# Tuning an antibody Fv against a DUF3297 family protein

How can a binder cover a surface where charged and oily groups lie side by side? This site on a DUF3297 family protein from Comamonadaceae mixes lysines and glutamates with isoleucines, a tryptophan and exposed strand backbone. Burying hydrocarbon is favorable, but polar groups that lose their water need new partners.

Target sequence: MNDTTQPQPAPALPDHLSADPRSPHHVAAVFEHDIGIRLNDKERHDVEEYCISEGWVKVPAGKTLDRKGKPLLIKIKGKVEAYYR

Starting Fv: VH: QVQLQESGPGLVKPSETLSLTCTVSGGDFNDEYLFWTWIRQSPGKGLEWIGHIFVGGITNYNPSLKSRLTISIDTSKTQFSLKLSSVTAADTAIYYCVRDGYNFVMDIWGQGTMVTVSS VL: DIQMTQSPSSLSASVGDRVTITCQASQDIDDNLNWYQQKPGKAPKLLIYDADNLHTGVPSRFSGSGSGTDFTFTISSLQPEDIATYFCQHDSAFSSAFGGGTKVEIK

The two are predicted to dock like this:
Amino acid sequence: MNDTTQPQPAPALPDHLSADPRSPHHVAAVFEHDIGIRLNDKERHDVEEYCISEGWVKVPAGKTLDRKGKPLLIKIKGKVEAYYR
Amino acid sequence: QVQLQESGPGLVKPSETLSLTCTVSGGDFNDEYLFWTWIRQSPGKGLEWIGHIFVGGITNYNPSLKSRLTISIDTSKTQFSLKLSSVTAADTAIYYCVRDGYNFVMDIWGQGTMVTVSS
Amino acid sequence: DIQMTQSPSSLSASVGDRVTITCQASQDIDDNLNWYQQKPGKAPKLLIYDADNLHTGVPSRFSGSGSGTDFTFTISSLQPEDIATYFCQHDSAFSSAFGGGTKVEIK
Repeated sequence: MNDTTQPQPAPALPDHLSADPRSPHHVAAVFEHDIGIRLNDKERHDVEEYCISEGWVKVPAGKTLDRKGKPLLIKIKGKVEAYYR
Repeated sequence: QVQLQESGPGLVKPSETLSLTCTVSGGDFNDEYLFWTWIRQSPGKGLEWIGHIFVGGITNYNPSLKSRLTISIDTSKTQFSLKLSSVTAADTAIYYCVRDGYNFVMDIWGQGTMVTVSS
Repeated sequence: DIQMTQSPSSLSASVGDRVTITCQASQDIDDNLNWYQQKPGKAPKLLIYDADNLHTGVPSRFSGSGSGTDFTFTISSLQPEDIATYFCQHDSAFSSAFGGGTKVEIK
């Protein structure tokens, strides 16, 4: 049995991307692929949101929830690179 | 407690180089996610971001000052510095060194040092 | 380059009044906007980060709102100790920009 599905070329990763499906910065097509993030040339695995042009990532601050009931995120700034693994 | 203190001459002659040092005490200086920042304030221009330095000696400069500006870091002395060449009266201001930290928060400021450019 | 336009440049209000200051970014900056208070002879002090988050120890009469390009800072009931100049700021890993400031006085 031949699988006629070809891997789609991965779409260009956007400048601003959120893993939260409710975010206006969520792009479902990119999450069909495995996405890697480096901050200051070091790979991270805890990034929930990034912006390359402003140079930041949002990561969880432990298990604490913000006042809106979502995981508390903090911004860490630096050189951000996004890529497909 | 983290503290920042500016030091340097308060009077600089036109066309010379303004040179300031910020001494950081109380920890944090080796945290790669902190940006060591210079900001100045004048009556005519308000608060103006000059530039910053962070991990690996990476710098970013205000485009209007970039051609005259050097920011450097000495991790062994926990200091970072500002050199601004070819100064004019327009460079007269209070100069602050600032820690720019997580959540883009400039939460710790030096007390500021007045620099006057005058003959 | 992102430019911050802040208004008004000054205002006078009575104790207990609601005070509103606005800030406009030259392009969409999401929620990446901070508010600072500066009293004469002192360095600026952070009040609000990311548009609407109160910094630790800041009284609850201070608040912020907005996203995108239009932001608002509010003092719900002006107190005598709130006489100061207030600044908005956009910050990034590559640059930072301040609004022109708003001087708040008691009349």

All structures and binding outcomes here are computed, and none has been tested by experiment. Binder residues are marked VH or VL and numbered sequentially along each chain, without an antibody numbering scheme. Each variant is compared with the reference, the best design so far, which is initially the starting Fv.

## VH G101W and VH N103Q

Q: Are these swaps likely to harm binding?

A: Yes, predicted binding is far worse. In the reference, VH G101 grazes target K77, while VH N103 lies against target I74 and hydrogen-bonds to the backbone of target K75. The variant has no reliable modelled pose. Tryptophan may crowd the loop, or the longer glutamine may misplace its amide.

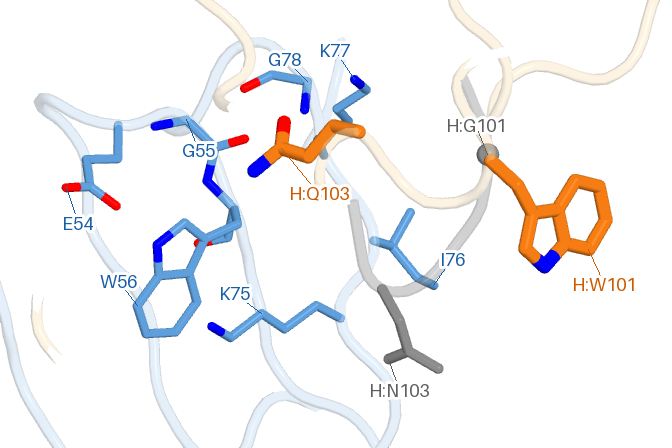
VH G101W and VH N103Q overlaid on the reference pose near target K75, I76 and K77, with old side chains gray, new ones orange and target residues blue. Here and below, any dashes link polar atoms that lie close in one sampled model; only those that persist from model to model count as bonds in the text.

## VH D100N and VH F104W

Q: Does this pair make the Fv bind better?

A: No, it is predicted to bind much worse, with no dependable pose. VH D100 forms a salt bridge with target K77, which neutral asparagine cannot do. VH F104 rests on target W56, K75 and K77, where tryptophan may be too bulky.

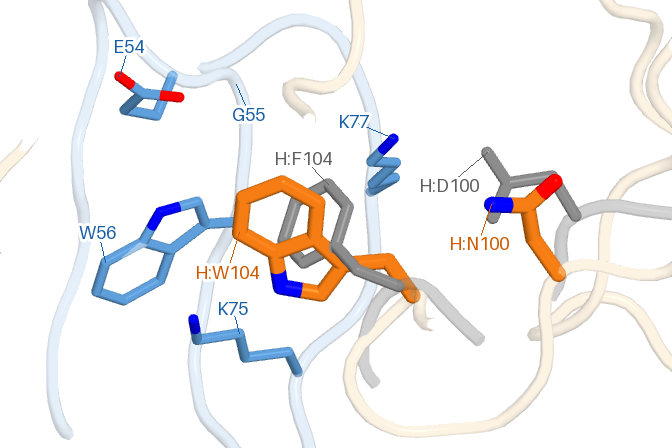
VH D100N and VH F104W beside target W56, K75 and K77.

## VH Y102W and VH N103R

Q: Is binding better after these swaps, or not?

A: It is not; the prediction is far worse. The reference sets VH Y102 against target I76 and VH N103 along target I74 and K75. The variant's placement is uncertain, but larger side chains could disturb this strand pairing, and arginine would bring positive charge near a lysine.

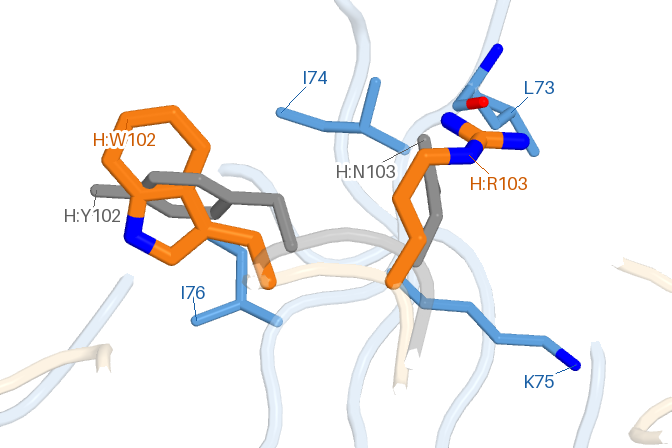
VH Y102W and VH N103R overlaid on the reference pose along target I74, K75 and I76.

## VH D100E and VL A93L

Q: Do these swaps affect how the Fv binds?

A: They seem to: predicted binding weakens. VH E100 keeps the salt bridge to target K77. VL L93 retains the backbone hydrogen bond with target E54 and the packing on G55 and G78, and now reaches K77 too. Elsewhere, despite some new contacts, VL D31 loses its salt bridge to target K75 and VL N32 its hydrogen bond to target E54. The longer side chains may nudge the interface out of register.

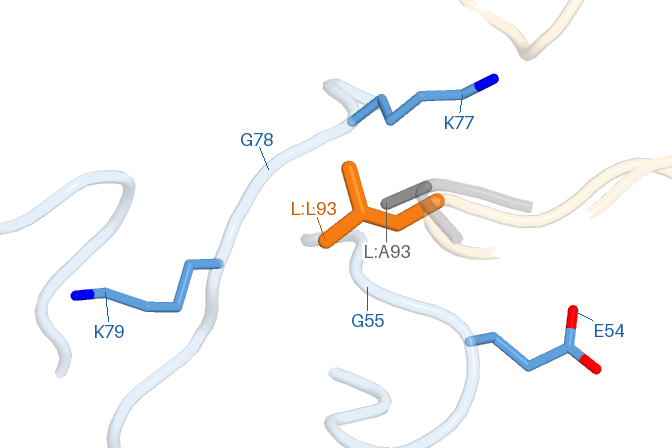
VL A93L beside target E54, G55, K77 and G78.

## VL I29Y and VL F94H

Q: Should this combination be avoided?

A: Yes, computed binding drops sharply, and no clear pose emerges. VL I29 only brushes target E54, whereas VL F94 covers target S53, E54 and G55. The smaller, more polar histidine may cover that stretch poorly, or tyrosine at VL 29 may distort its own loop.

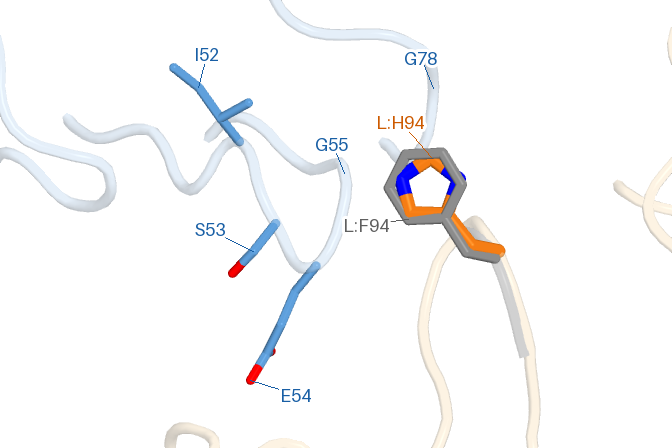
VL F94H beside target S53, E54 and G55.

## VH D100I and VL D91Y

Q: Would you expect these swaps to destabilize the complex?

A: Yes, it is predicted to be greatly destabilized. Both aspartates form salt bridges with target K77 in the reference. The variant cannot be placed reliably, plausibly because the lysine would be covered without a countercharge.

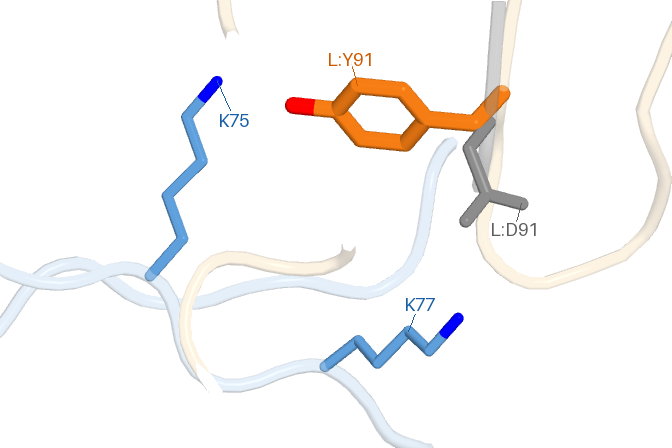
VL D91Y overlaid on the reference pose near target K75 and K77.

## VH Y33Q and VH F104Q

Q: Are these glutamines likely to harm binding?

A: Yes, the predicted harm is large. VH Y33 lies on target L39 and I76 and hydrogen-bonds to R44, while VH F104 covers target W56 and the neighboring lysines. No trustworthy pose remains. Glutamine probably replaces these broad nonpolar ring faces poorly.

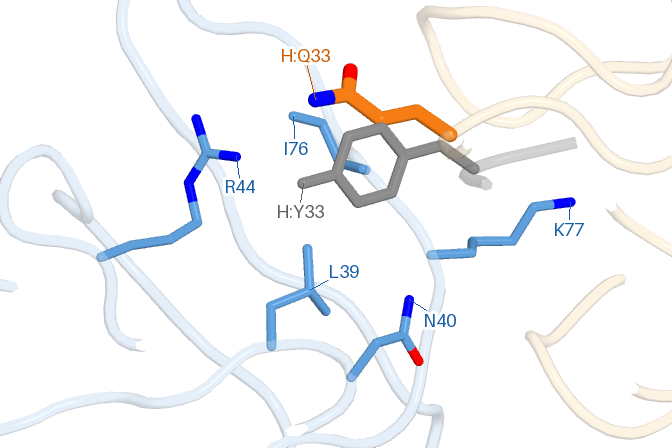
VH Y33Q beside target L39, R44 and I76.

## VL D50E and VL S92K

Q: Do these swaps make the Fv bind better?

A: No, modelled binding is much weaker, and the pose is unresolved. In the reference, VL D50 pairs with the charge of target K75, and VL S92 touches target E54. Glutamate keeps the charge and lysine looks complementary to E54, so the trouble may be length: both need more room.

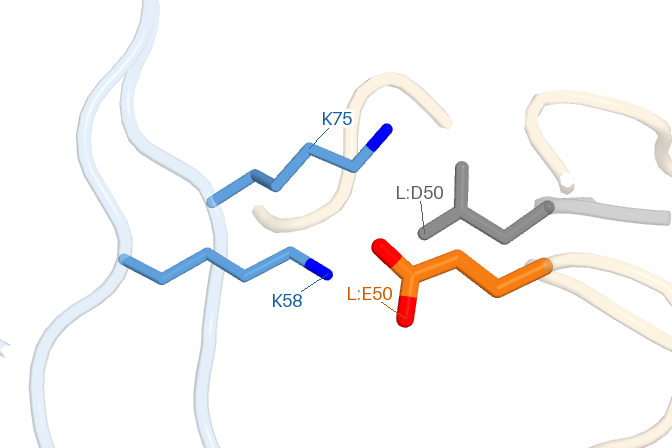
VL D50E near target K58 and K75.

## VH F104L and VL F94Y

Q: Is binding better after this pair, or not?

A: Better, yes, according to the prediction, and both swaps enter the new reference. VH L104 still contacts target W56, K75 and K77, and VL Y94 still covers target S53, E54 and G55. Elsewhere, VL D30 gains hydrogen bonds to target H16 and H25, and VL S92 a backbone hydrogen bond to target K77, while VL N32 loses its bond to target K75. The smaller leucine may let the loops settle differently, but neither swap can be credited alone.

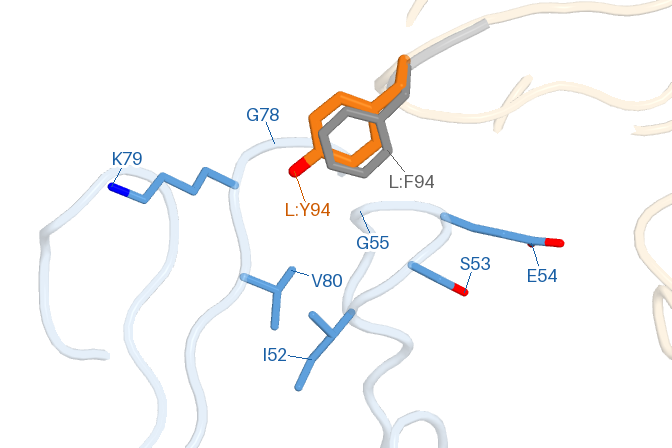
VL F94Y beside target S53, E54 and G55.

## VL D30N and VL D91R

Q: Does replacing these aspartates affect binding?

A: It seems to: predicted binding weakens greatly, leaving no credible pose. Asparagine could in principle keep the hydrogen bonds of VL D30 to target H16 and H25. Arginine at VL 91, however, would turn a salt bridge with target K77 into repulsion, a plausible though unisolated cause.

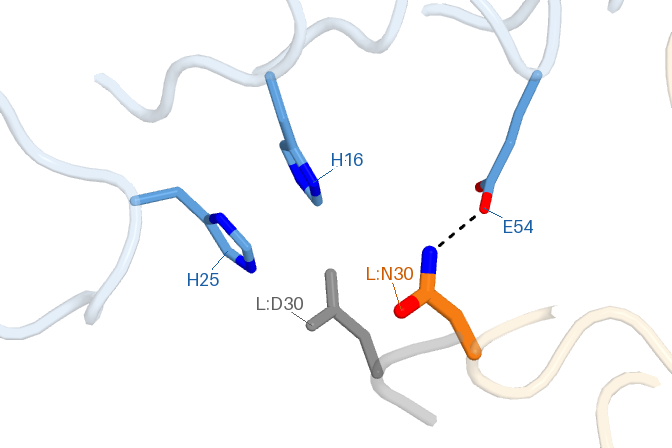
VL D30N near target H16 and H25.

## VH Y102F and VH L104I

Q: Should these swaps be avoided?

A: Together, yes: expected binding falls steeply. VH Y102, which lies on target I76, loses only its hydroxyl. VH L104, against target W56, K75 and K77, has its branch moved nearer the backbone. The variant has no reliable pose, and the old contacts do not explain so large a loss.

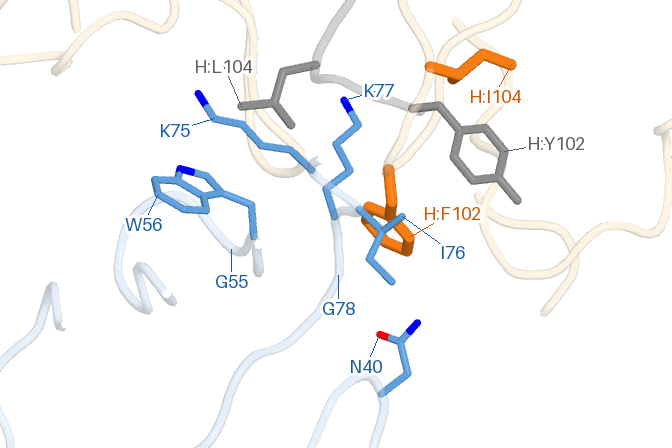
VH Y102F and VH L104I overlaid on the reference pose near target W56, K75, I76 and K77.

## VH D100Q and VH L104D

Q: Would you expect this pair to destabilize the complex?

A: Yes, the modelled complex is less stable. VH 100 gives up its salt bridge to target K77, VH 104 gives up its packing on target W56, K75 and K77, and neither replacement makes a lasting contact. VL D30 also loses its hydrogen bonds to the target histidines. Although lysines flank VH 104, their hydrocarbon stems seem to suit leucine better than a short acid.

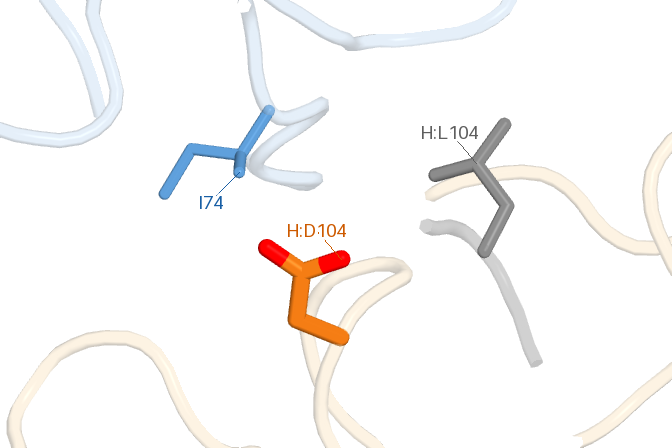
VH L104D with target I74, the earlier binder overlaid on the new pose.

## VH G101R and VL I29F

Q: Are these swaps likely to be harmful?

A: Yes, predicted binding is far poorer, with no convincing pose. VH G101 skims target K75 and K77, and VL I29 skims target E54. As with the earlier swaps at these positions, light contact may not mean spare room. Arginine also adds positive charge beside the lysines.

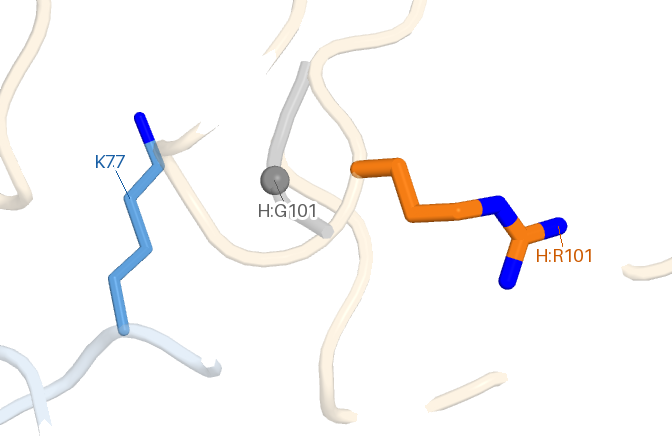
VH G101R overlaid on the reference pose near target K77.

## VH F35A and VH V55I

Q: Does this pair make the Fv bind better?

A: Yes, predicted binding goes up, and both swaps join the reference. VH F35 pressed against target K77, which alanine hardly reaches. VH 55 makes no lasting target contact as either residue. Target K77 now meets VH F54 and gains a backbone hydrogen bond with VH Y33, while VH E32 bonds to target N40.

In exchange, VL D91 loses its salt bridge to target K77, VH Y33 its hydrogen bond to target R44, and VL D30 its bond to target H16. Removing the ring may let the lysine sit better against VH, though an indirect effect of the isoleucine is also possible.

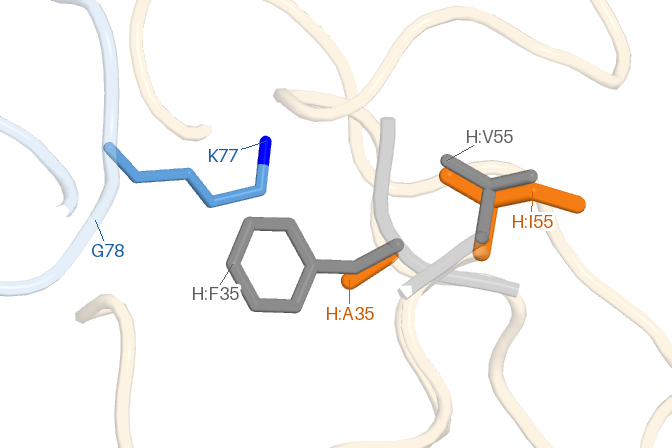
VH F35A and VH V55I with target K77 and G78.

## VH L34F and VH L104W

Q: Is binding better after these swaps, or not?

A: It is not; computed binding is far worse. VH 34 loses its faint contact with target K77. VH W104 still touches target W56 and K77 but trades K75 for E54. The VL D91 salt bridge returns, yet VH Y33 and VH D100 lose their backbone hydrogen bonds to target K77. Added bulk may displace the VH loops, consistent with the earlier tryptophan at VH 104.

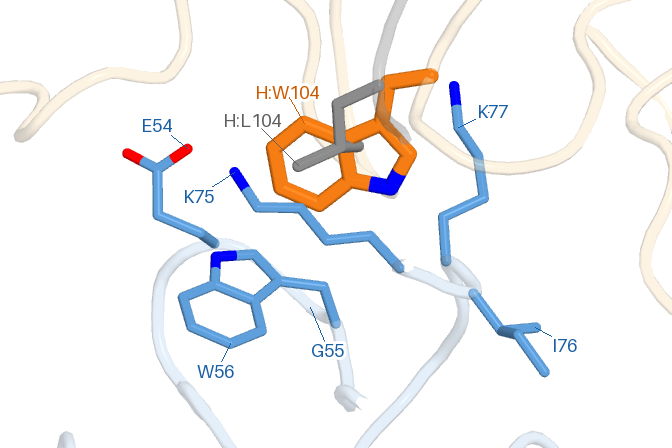
VH L104W beside target E54, W56, K75 and K77.

## VH A35V and VL N32H

Q: Do these swaps affect how the Fv binds?

A: They seem to: modelled binding weakens a great deal. VH V35 restores packing against target K77, and VL H32 keeps the hydrogen bond to target E54 while adding contact with W56. However, VH D100 no longer nestles against target K77, and VH E32 loses its bond to target N40. Valine, like the original phenylalanine, may occupy space the lysine needs.

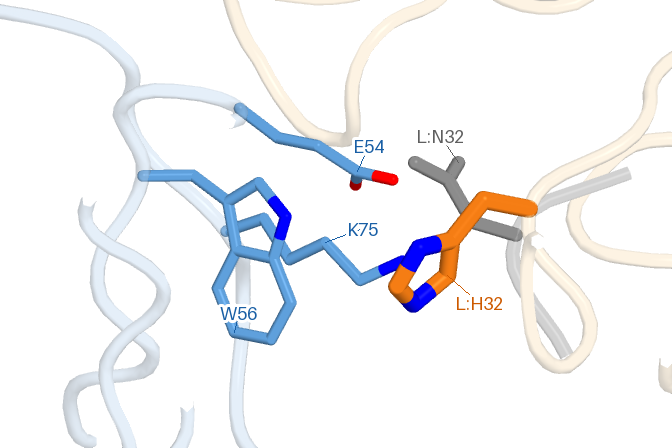
VL N32H beside target E54, W56 and K75.

## VH Y33P and VL A93E

Q: Should this combination be avoided?

A: Yes, predicted binding drops heavily, and the pose becomes uncertain. VH Y33 covers target L39 and I76 and has a backbone hydrogen bond to K77; proline removes the aromatic ring and constrains the backbone. VL A93 pairs backbones with target E54, so glutamate there could add repulsion as well as bulk.

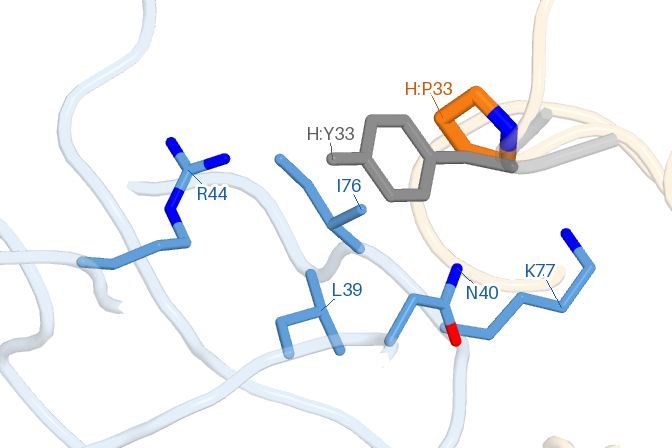
VH Y33P overlaid on the reference pose near target L39, I76 and K77.

## The resulting design

The best design carries VH F35A, VH V55I, VH F104L and VL F94Y. It is predicted to bind far better than the starting Fv, and its interface is modelled with confidence.

Final sequence: VH: QVQLQESGPGLVKPSETLSLTCTVSGGDFNDEYLAWTWIRQSPGKGLEWIGHIFIGGITNYNPSLKSRLTISIDTSKTQFSLKLSSVTAADTAIYYCVRDGYNLVMDIWGQGTMVTVSS VL: DIQMTQSPSSLSASVGDRVTITCQASQDIDDNLNWYQQKPGKAPKLLIYDADNLHTGVPSRFSGSGSGTDFTFTISSLQPEDIATYFCQHDSAYSSAFGGGTKVEIK

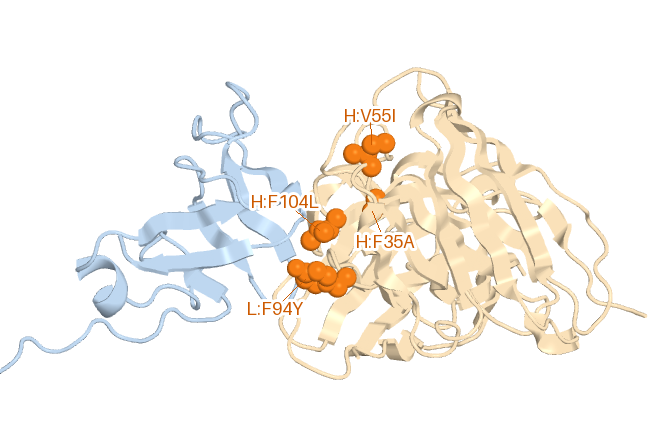
The final complex, with the target pale blue, the binder pale orange and side chains that differ from the start as orange spheres.

## What this target wants from a binder

The predictions favor a close fit along the target strand from I74 to K77, with short acids meeting its lysines: VH D100 for K77, and VL D31 and VL D50 for K75. Nearby, VH E32 pairs with target K42. Backbone hydrogen bonds join VH N103 to target K75 and VL A93 to target E54.

For packing, they favor tyrosines at VH 33 and VH 102 around target I76, tyrosine at VL 94 over target S53 to G55, and leucine at VH 104 against target W56. Small residues appear to suit VH 35, VH 101, VL 92 and VL 93.

They argue against crowding target K77, placing positive charge beside the lysines, replacing VH D100 or VH Y33, and putting tryptophan or a polar residue at VH 104. Because every swap came with a partner, these preferences are inferences about single positions. An added contact is best weighed against what the rest of the interface gives up.